Researcher: The target is a nucleotide-binding universal stress protein of the UspA family, from Lentzea.

Target sequence: MRTPVILVGVDGSAESRAALRWAVEEAPRRGARVEAVLSYHRGPAVVPAVPMGLNPYGEMPHRHPARELHEAVRQVRATVPNAADVAECVVVGDAARQLVEASKHAALLVIGTRGRGAVREFLSQGVAAHCLRHAECPVVVVPPTAGR

Starting minibinder: MREEFEKKVREVLKEAEEELKGEKNLSILNFRLRMKVYDRLLKKEDLSDEEREEINEIAEDVIEEILRRRQ

Modeller: All structures here, and all verdicts on whether binding rises, falls or holds, are computed rather than measured.

Researcher: The first candidate combines Phe31Ala and Glu60Gln. In the binder's second helix, Phe31 packs against target Val37, Cys89 and Ala102. In its third, Glu60 only grazes target Tyr40, Arg42 and Val90. Is binding up, down or flat?

Modeller: Down, by prediction, with no reliable pose to inspect. Alanine probably leaves a hydrophobic patch uncovered, though either edit could contribute.

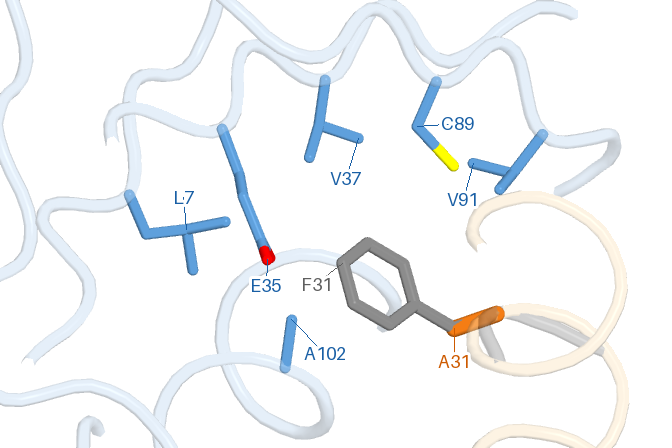
Phe31Ala overlaid on the earlier pose, with the old side chain gray, the new one orange and target residues, including Val37, Cys89 and Ala102, blue. Each close-up shows one of several predicted models, with close polar atoms joined by dashes; a bond that most other predictions lack is treated as absent in the text.

Researcher: Could Phe31Ala boost binding alongside Glu64Phe? Binder Glu64, in the third helix, forms a salt bridge with target Arg42.

Modeller: No, predicted binding falls, and the placement is uncertain. Losing the ring at 31 and losing the charge at 64 are both plausible causes.

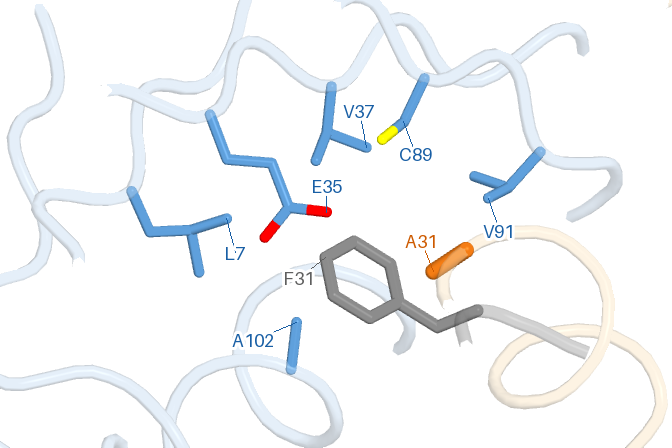
Phe31Ala with target Val37, Cys89, Val91 and Ala102.

Researcher: What is the expected effect of Met35Glu? Binder Met35, in the second helix, rests on target Glu35, Ala87 and Cys89.

Modeller: It is expected to diminish binding, and no dependable pose emerges. In this design, a carboxylate may sit poorly beside the target's own Glu35.

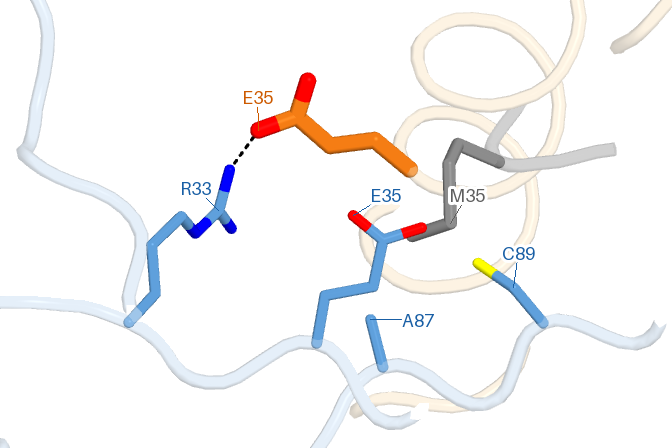
Met35Glu with target Arg33, Glu35, Ala87 and Cys89.

Researcher: Would Glu64Tyr alone, replacing that partner of target Arg42, make the binder bind any differently?

Modeller: Yes, more weakly in the prediction. The geometry is unresolved, but a neutral ring cannot form a salt bridge, which may be the cost.

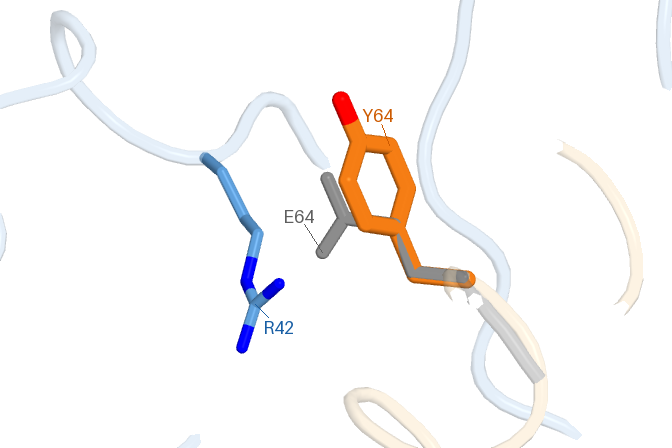
Glu64Tyr overlaid on the earlier pose, beside target Arg42.

Researcher: Binder Arg32, in the second helix, just brushes target His105. Up, down or flat for Arg32Met?

Modeller: Down, as computed, without a trustworthy pose. So faint a contact doesn't explain the loss.

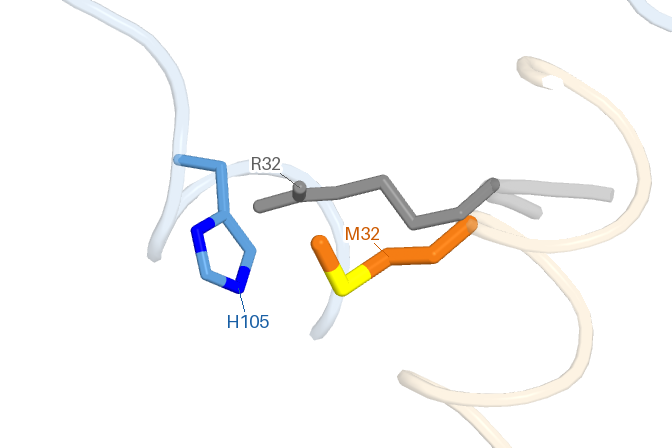
Arg32Met beside target His105.

Researcher: Could Asn25Asp with Tyr38Arg strengthen binding? The binder's loop residue Asn25 skims target Glu101 and Lys104. Tyr38, in its second helix, lies on target Val86, Ala87 and Glu88 and hydrogen-bonds to the Val86 backbone.

Modeller: No, the pair is predicted to reduce binding and leaves the pose unsettled. Arginine may cover that surface less well than a ring, and Asp25 might repel target Glu101. The effects can't be separated.

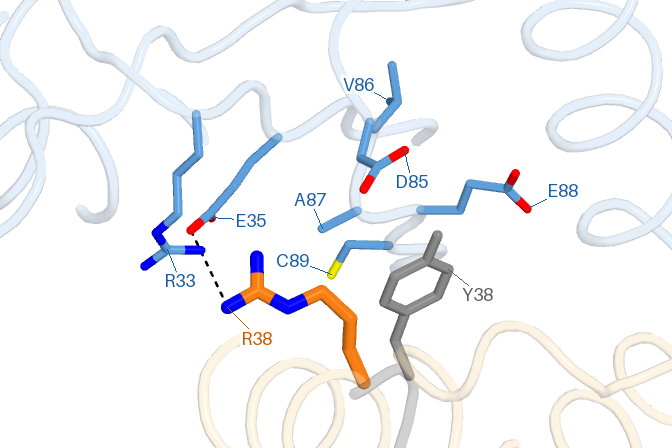
Tyr38Arg with target Arg33, Val86, Ala87 and Glu88.

Researcher: What should I expect from Asp49Glu? Binder Asp49, early in the third helix, leans on target Arg67, close to the similarly charged Glu71.

Modeller: Weaker predicted binding, with no firm placement. The longer side chain might carry its charge nearer target Glu71, but that is conjecture.

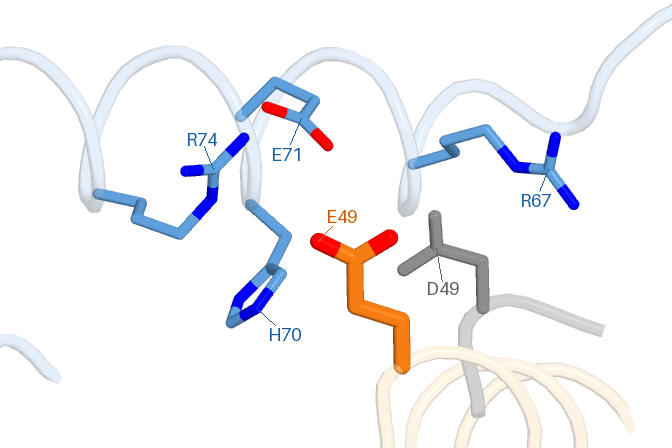
Asp49Glu with target Arg67, His70 and Glu71.

Researcher: Would Met35Trp change binding? It replaces the methionine lying against target Glu35, Ala87 and Cys89.

Modeller: Yes, binding is modelled as weaker. There is no reliable structure, though a rigid indole may be too bulky where a flexible chain fits.

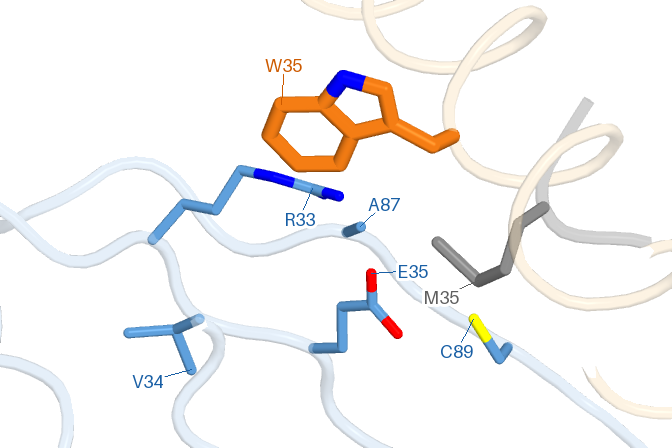
Met35Trp with target Glu35, Ala87 and Cys89.

Researcher: Take Tyr38Trp with Glu50Asp. Tyr38 covers target Val86 to Glu88 and makes that backbone hydrogen bond, while Glu50, in the binder's third helix, forms a salt bridge with target Arg67. Up, down or flat?

Modeller: Up, in the prediction, so this becomes the working design. Trp38 packs on target Ala87 and Glu88 without the hydrogen bond, and Asp50 has no lasting target contact. The broader ring may suit this strand, but neither edit can be credited alone.

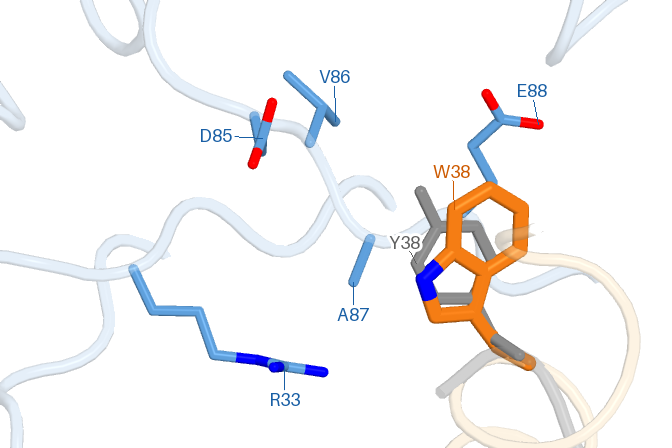
Tyr38Trp with target Val86, Ala87 and Glu88.

Researcher: Could Met35Glu boost binding in this working design? The methionine again sits against target Glu35, Ala87 and Cys89.

Modeller: No, predicted binding drops sharply, and the pose is doubtful. Exchanging nonpolar packing for a charge beside another glutamate may again go uncompensated.

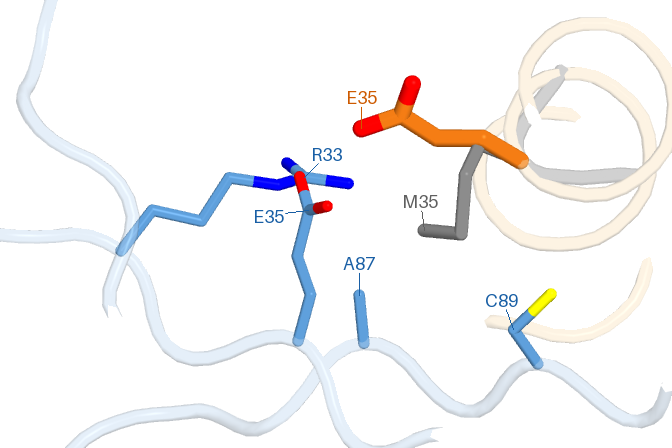
Met35Glu overlaid on the earlier pose, with target Glu35, Ala87 and Cys89.

Researcher: What is the expected effect of Arg32His with Glu60Ala? Binder Arg32 now packs on target His105, near the positive Arg2. Glu60 hydrogen-bonds to target Tyr40 and His64 and forms a salt bridge with Arg42.

Modeller: They are expected to diminish binding greatly. No credible pose results, but alanine can make none of those polar contacts, and the histidine may add to the loss.

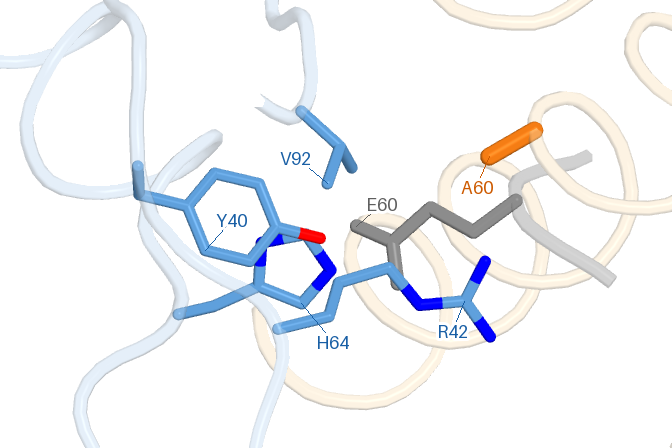
Glu60Ala with target Tyr40, Arg42 and His64.

Researcher: Would Arg32Ala with Asp49Glu bind differently? Arg32 has that contact with target His105, and Asp49 now both packs and forms a salt bridge with target Arg67.

Modeller: Yes, far more weakly by prediction, with the placement unresolved. Edits at each position lowered predicted binding separately in the starting design, so both may contribute here.

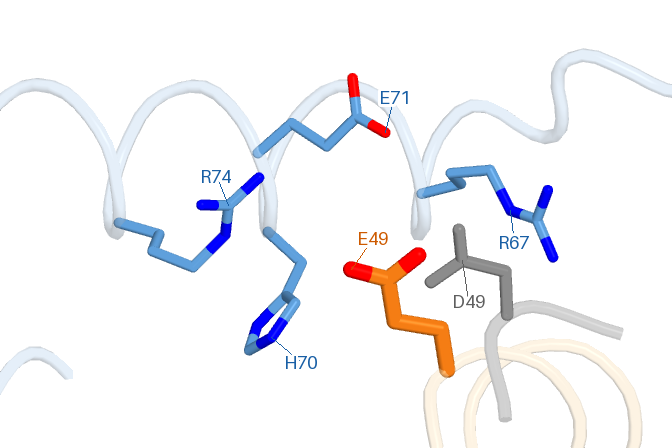
Asp49Glu with target Arg67, His70, Glu71 and Arg74.

Researcher: Consider Arg32Lys with Glu60Met, replacing the arginine on target His105 and the glutamate that engages target Tyr40, Arg42 and His64. Up, down or flat?

Modeller: Down, as modelled, and without a secure pose. Lysine keeps the positive charge, whereas methionine gives up the salt bridge. That may matter, though neither edit is isolated.

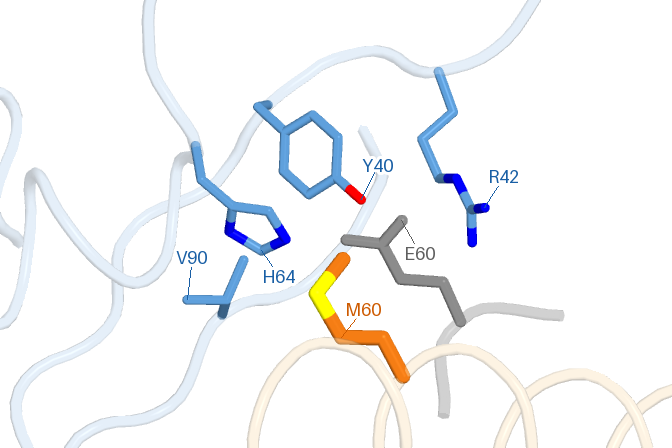
Glu60Met with target Tyr40, Arg42, His64 and Val90.

Researcher: Could Glu57Asp improve binding? Binder Glu57, in the third helix, packs against His64 in a target loop.

Modeller: Yes, the predicted gain is large, and the edit joins the working design. Asp57 keeps the packing and adds a hydrogen bond to target His64, probably because the shorter chain positions its carboxylate better. Meanwhile, binder Glu60 loses its hydrogen bonds to target Tyr40 and His64 and settles against Val92, and binder Arg32 leaves target His105.

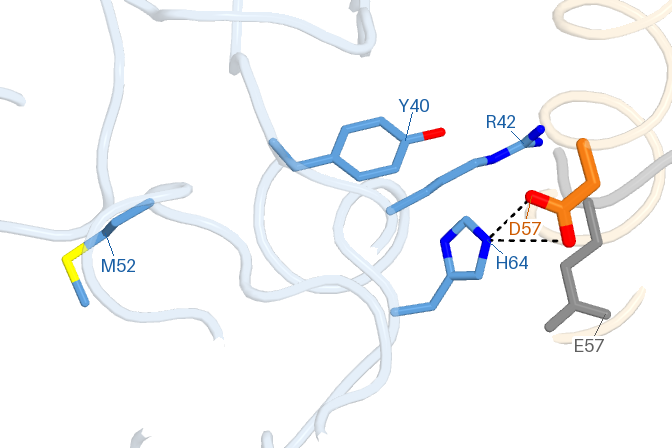
Glu57Asp with target Tyr40, Arg42 and His64.

Researcher: What do you expect from Met35Glu with Asn56His? Met35 now touches target Glu35 and Cys89, and Asn56, in the binder's third helix, rests on target Ala66 and Val90.

Modeller: The pair is expected to enhance binding, and both edits enter the working design. Binder Glu35 still lies against the target's Glu35, but it forms a salt bridge with target Arg2 and a hydrogen bond to His105. His56 keeps the packing on Ala66 and Val90.

Met35Glu alone lowered predicted binding in earlier designs. Perhaps with Asp57 or His56 present, it reaches partners that offset the repulsion. The gain could also come from His56 itself.

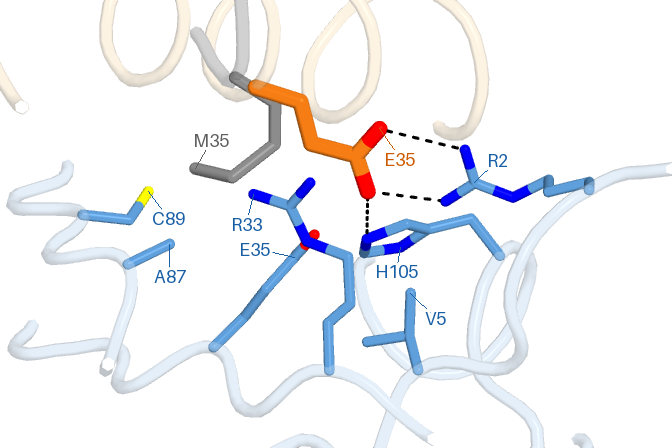
Met35Glu with target Arg2, Glu35, Cys89 and His105.

Researcher: Would Ile28Val with Asp50Glu bind any differently? Ile28, in the binder's second helix, packs on target Lys104 and His105, and Asp50 now has a salt bridge with target Arg67.

Modeller: No, predicted binding is essentially the same, so the working design keeps Ile28 and Asp50. Valine retains the packing and glutamate the salt bridge, suggesting some tolerance of size at these positions.

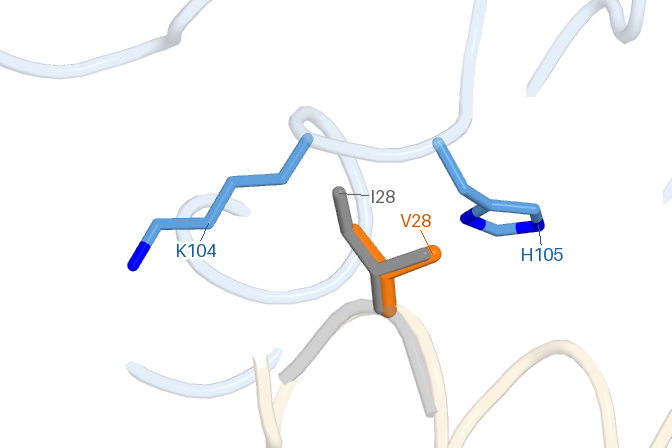
Ile28Val with target Lys104 and His105.

Researcher: Binder Glu53, in the third helix, packs on target His64 and Arg67 and forms a salt bridge with the latter. Up, down or flat for Glu53Asn?

Modeller: Flat, by prediction, and the edit is not kept. Asn53 touches only target His64, and binder Asp50 also loses its bridge to Arg67. The contacts don't explain the lack of a penalty, although they suggest these bridges are dispensable here.

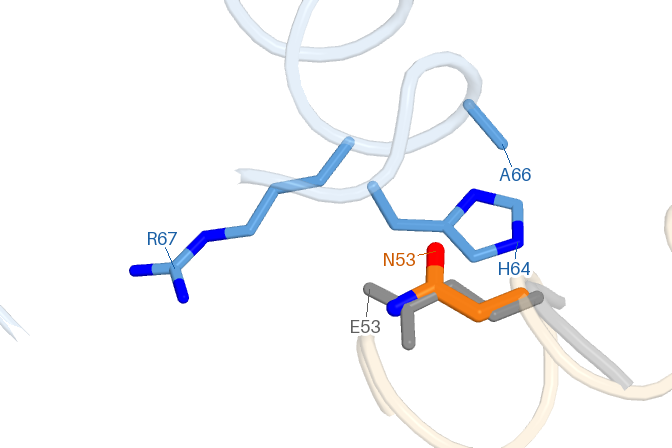
Glu53Asn with target His64, Ala66 and Arg67.

Researcher: Which design is best overall?

Modeller: The one carrying Met35Glu, Tyr38Trp, Glu50Asp, Asn56His and Glu57Asp. It is predicted to bind far better than the start, with a confidently modelled interface.

Its sequence: MREEFEKKVREVLKEAEEELKGEKNLSILNFRLREKVWDRLLKKEDLSDDEREEIHDIAEDVIEEILRRRQ

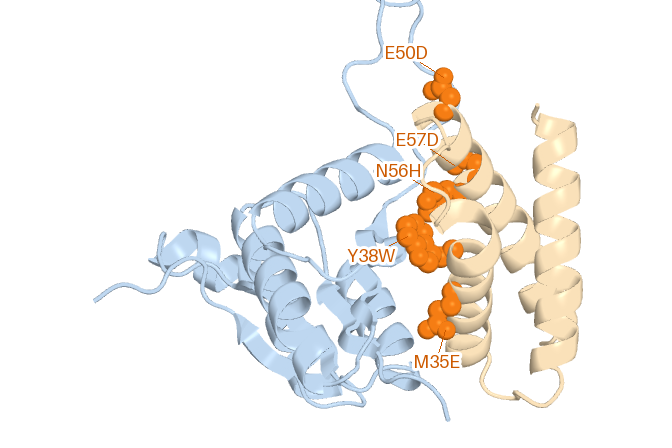
The final complex, with the target pale blue, the binder pale orange and side chains that differ from the start as orange spheres.

Researcher: What does this target want from a binder?

Modeller: The predictions favor a second helix that lays aromatic rings on the target: Phe31 against Cys89, Glu101, Ala102 and His105, and Trp38 across Val86 to Glu88. Around them, binder Ser27 hydrogen-bonds to target Glu101, Arg34 to the Val90 backbone, and Asp39 pairs with Arg33, though none of these is edited. Binder position 28 appears to accept isoleucine or valine. Glutamate at 35 is favored only alongside His56 and Asp57, where it reaches target Arg2 and His105.

On the third helix, the clearest predicted preference is a short acid at 57, hydrogen-bonded to target His64. Binder His56 covers target Ala66 and Val90, Arg52 meets His70, Glu60 rests on Val92, and Asp61 pairs with Arg42. The acids at 50 and 53, facing target Arg67, seem more forgiving.

The predictions argue against tryptophan at binder position 35, glutamate at 49 and aromatic rings at 64, and against replacing Arg32. They also disfavor alanine at 31, arginine at 38 and neutral residues at 60, though those appear only in paired edits. All these losses lack reliable poses, so their explanations remain tentative.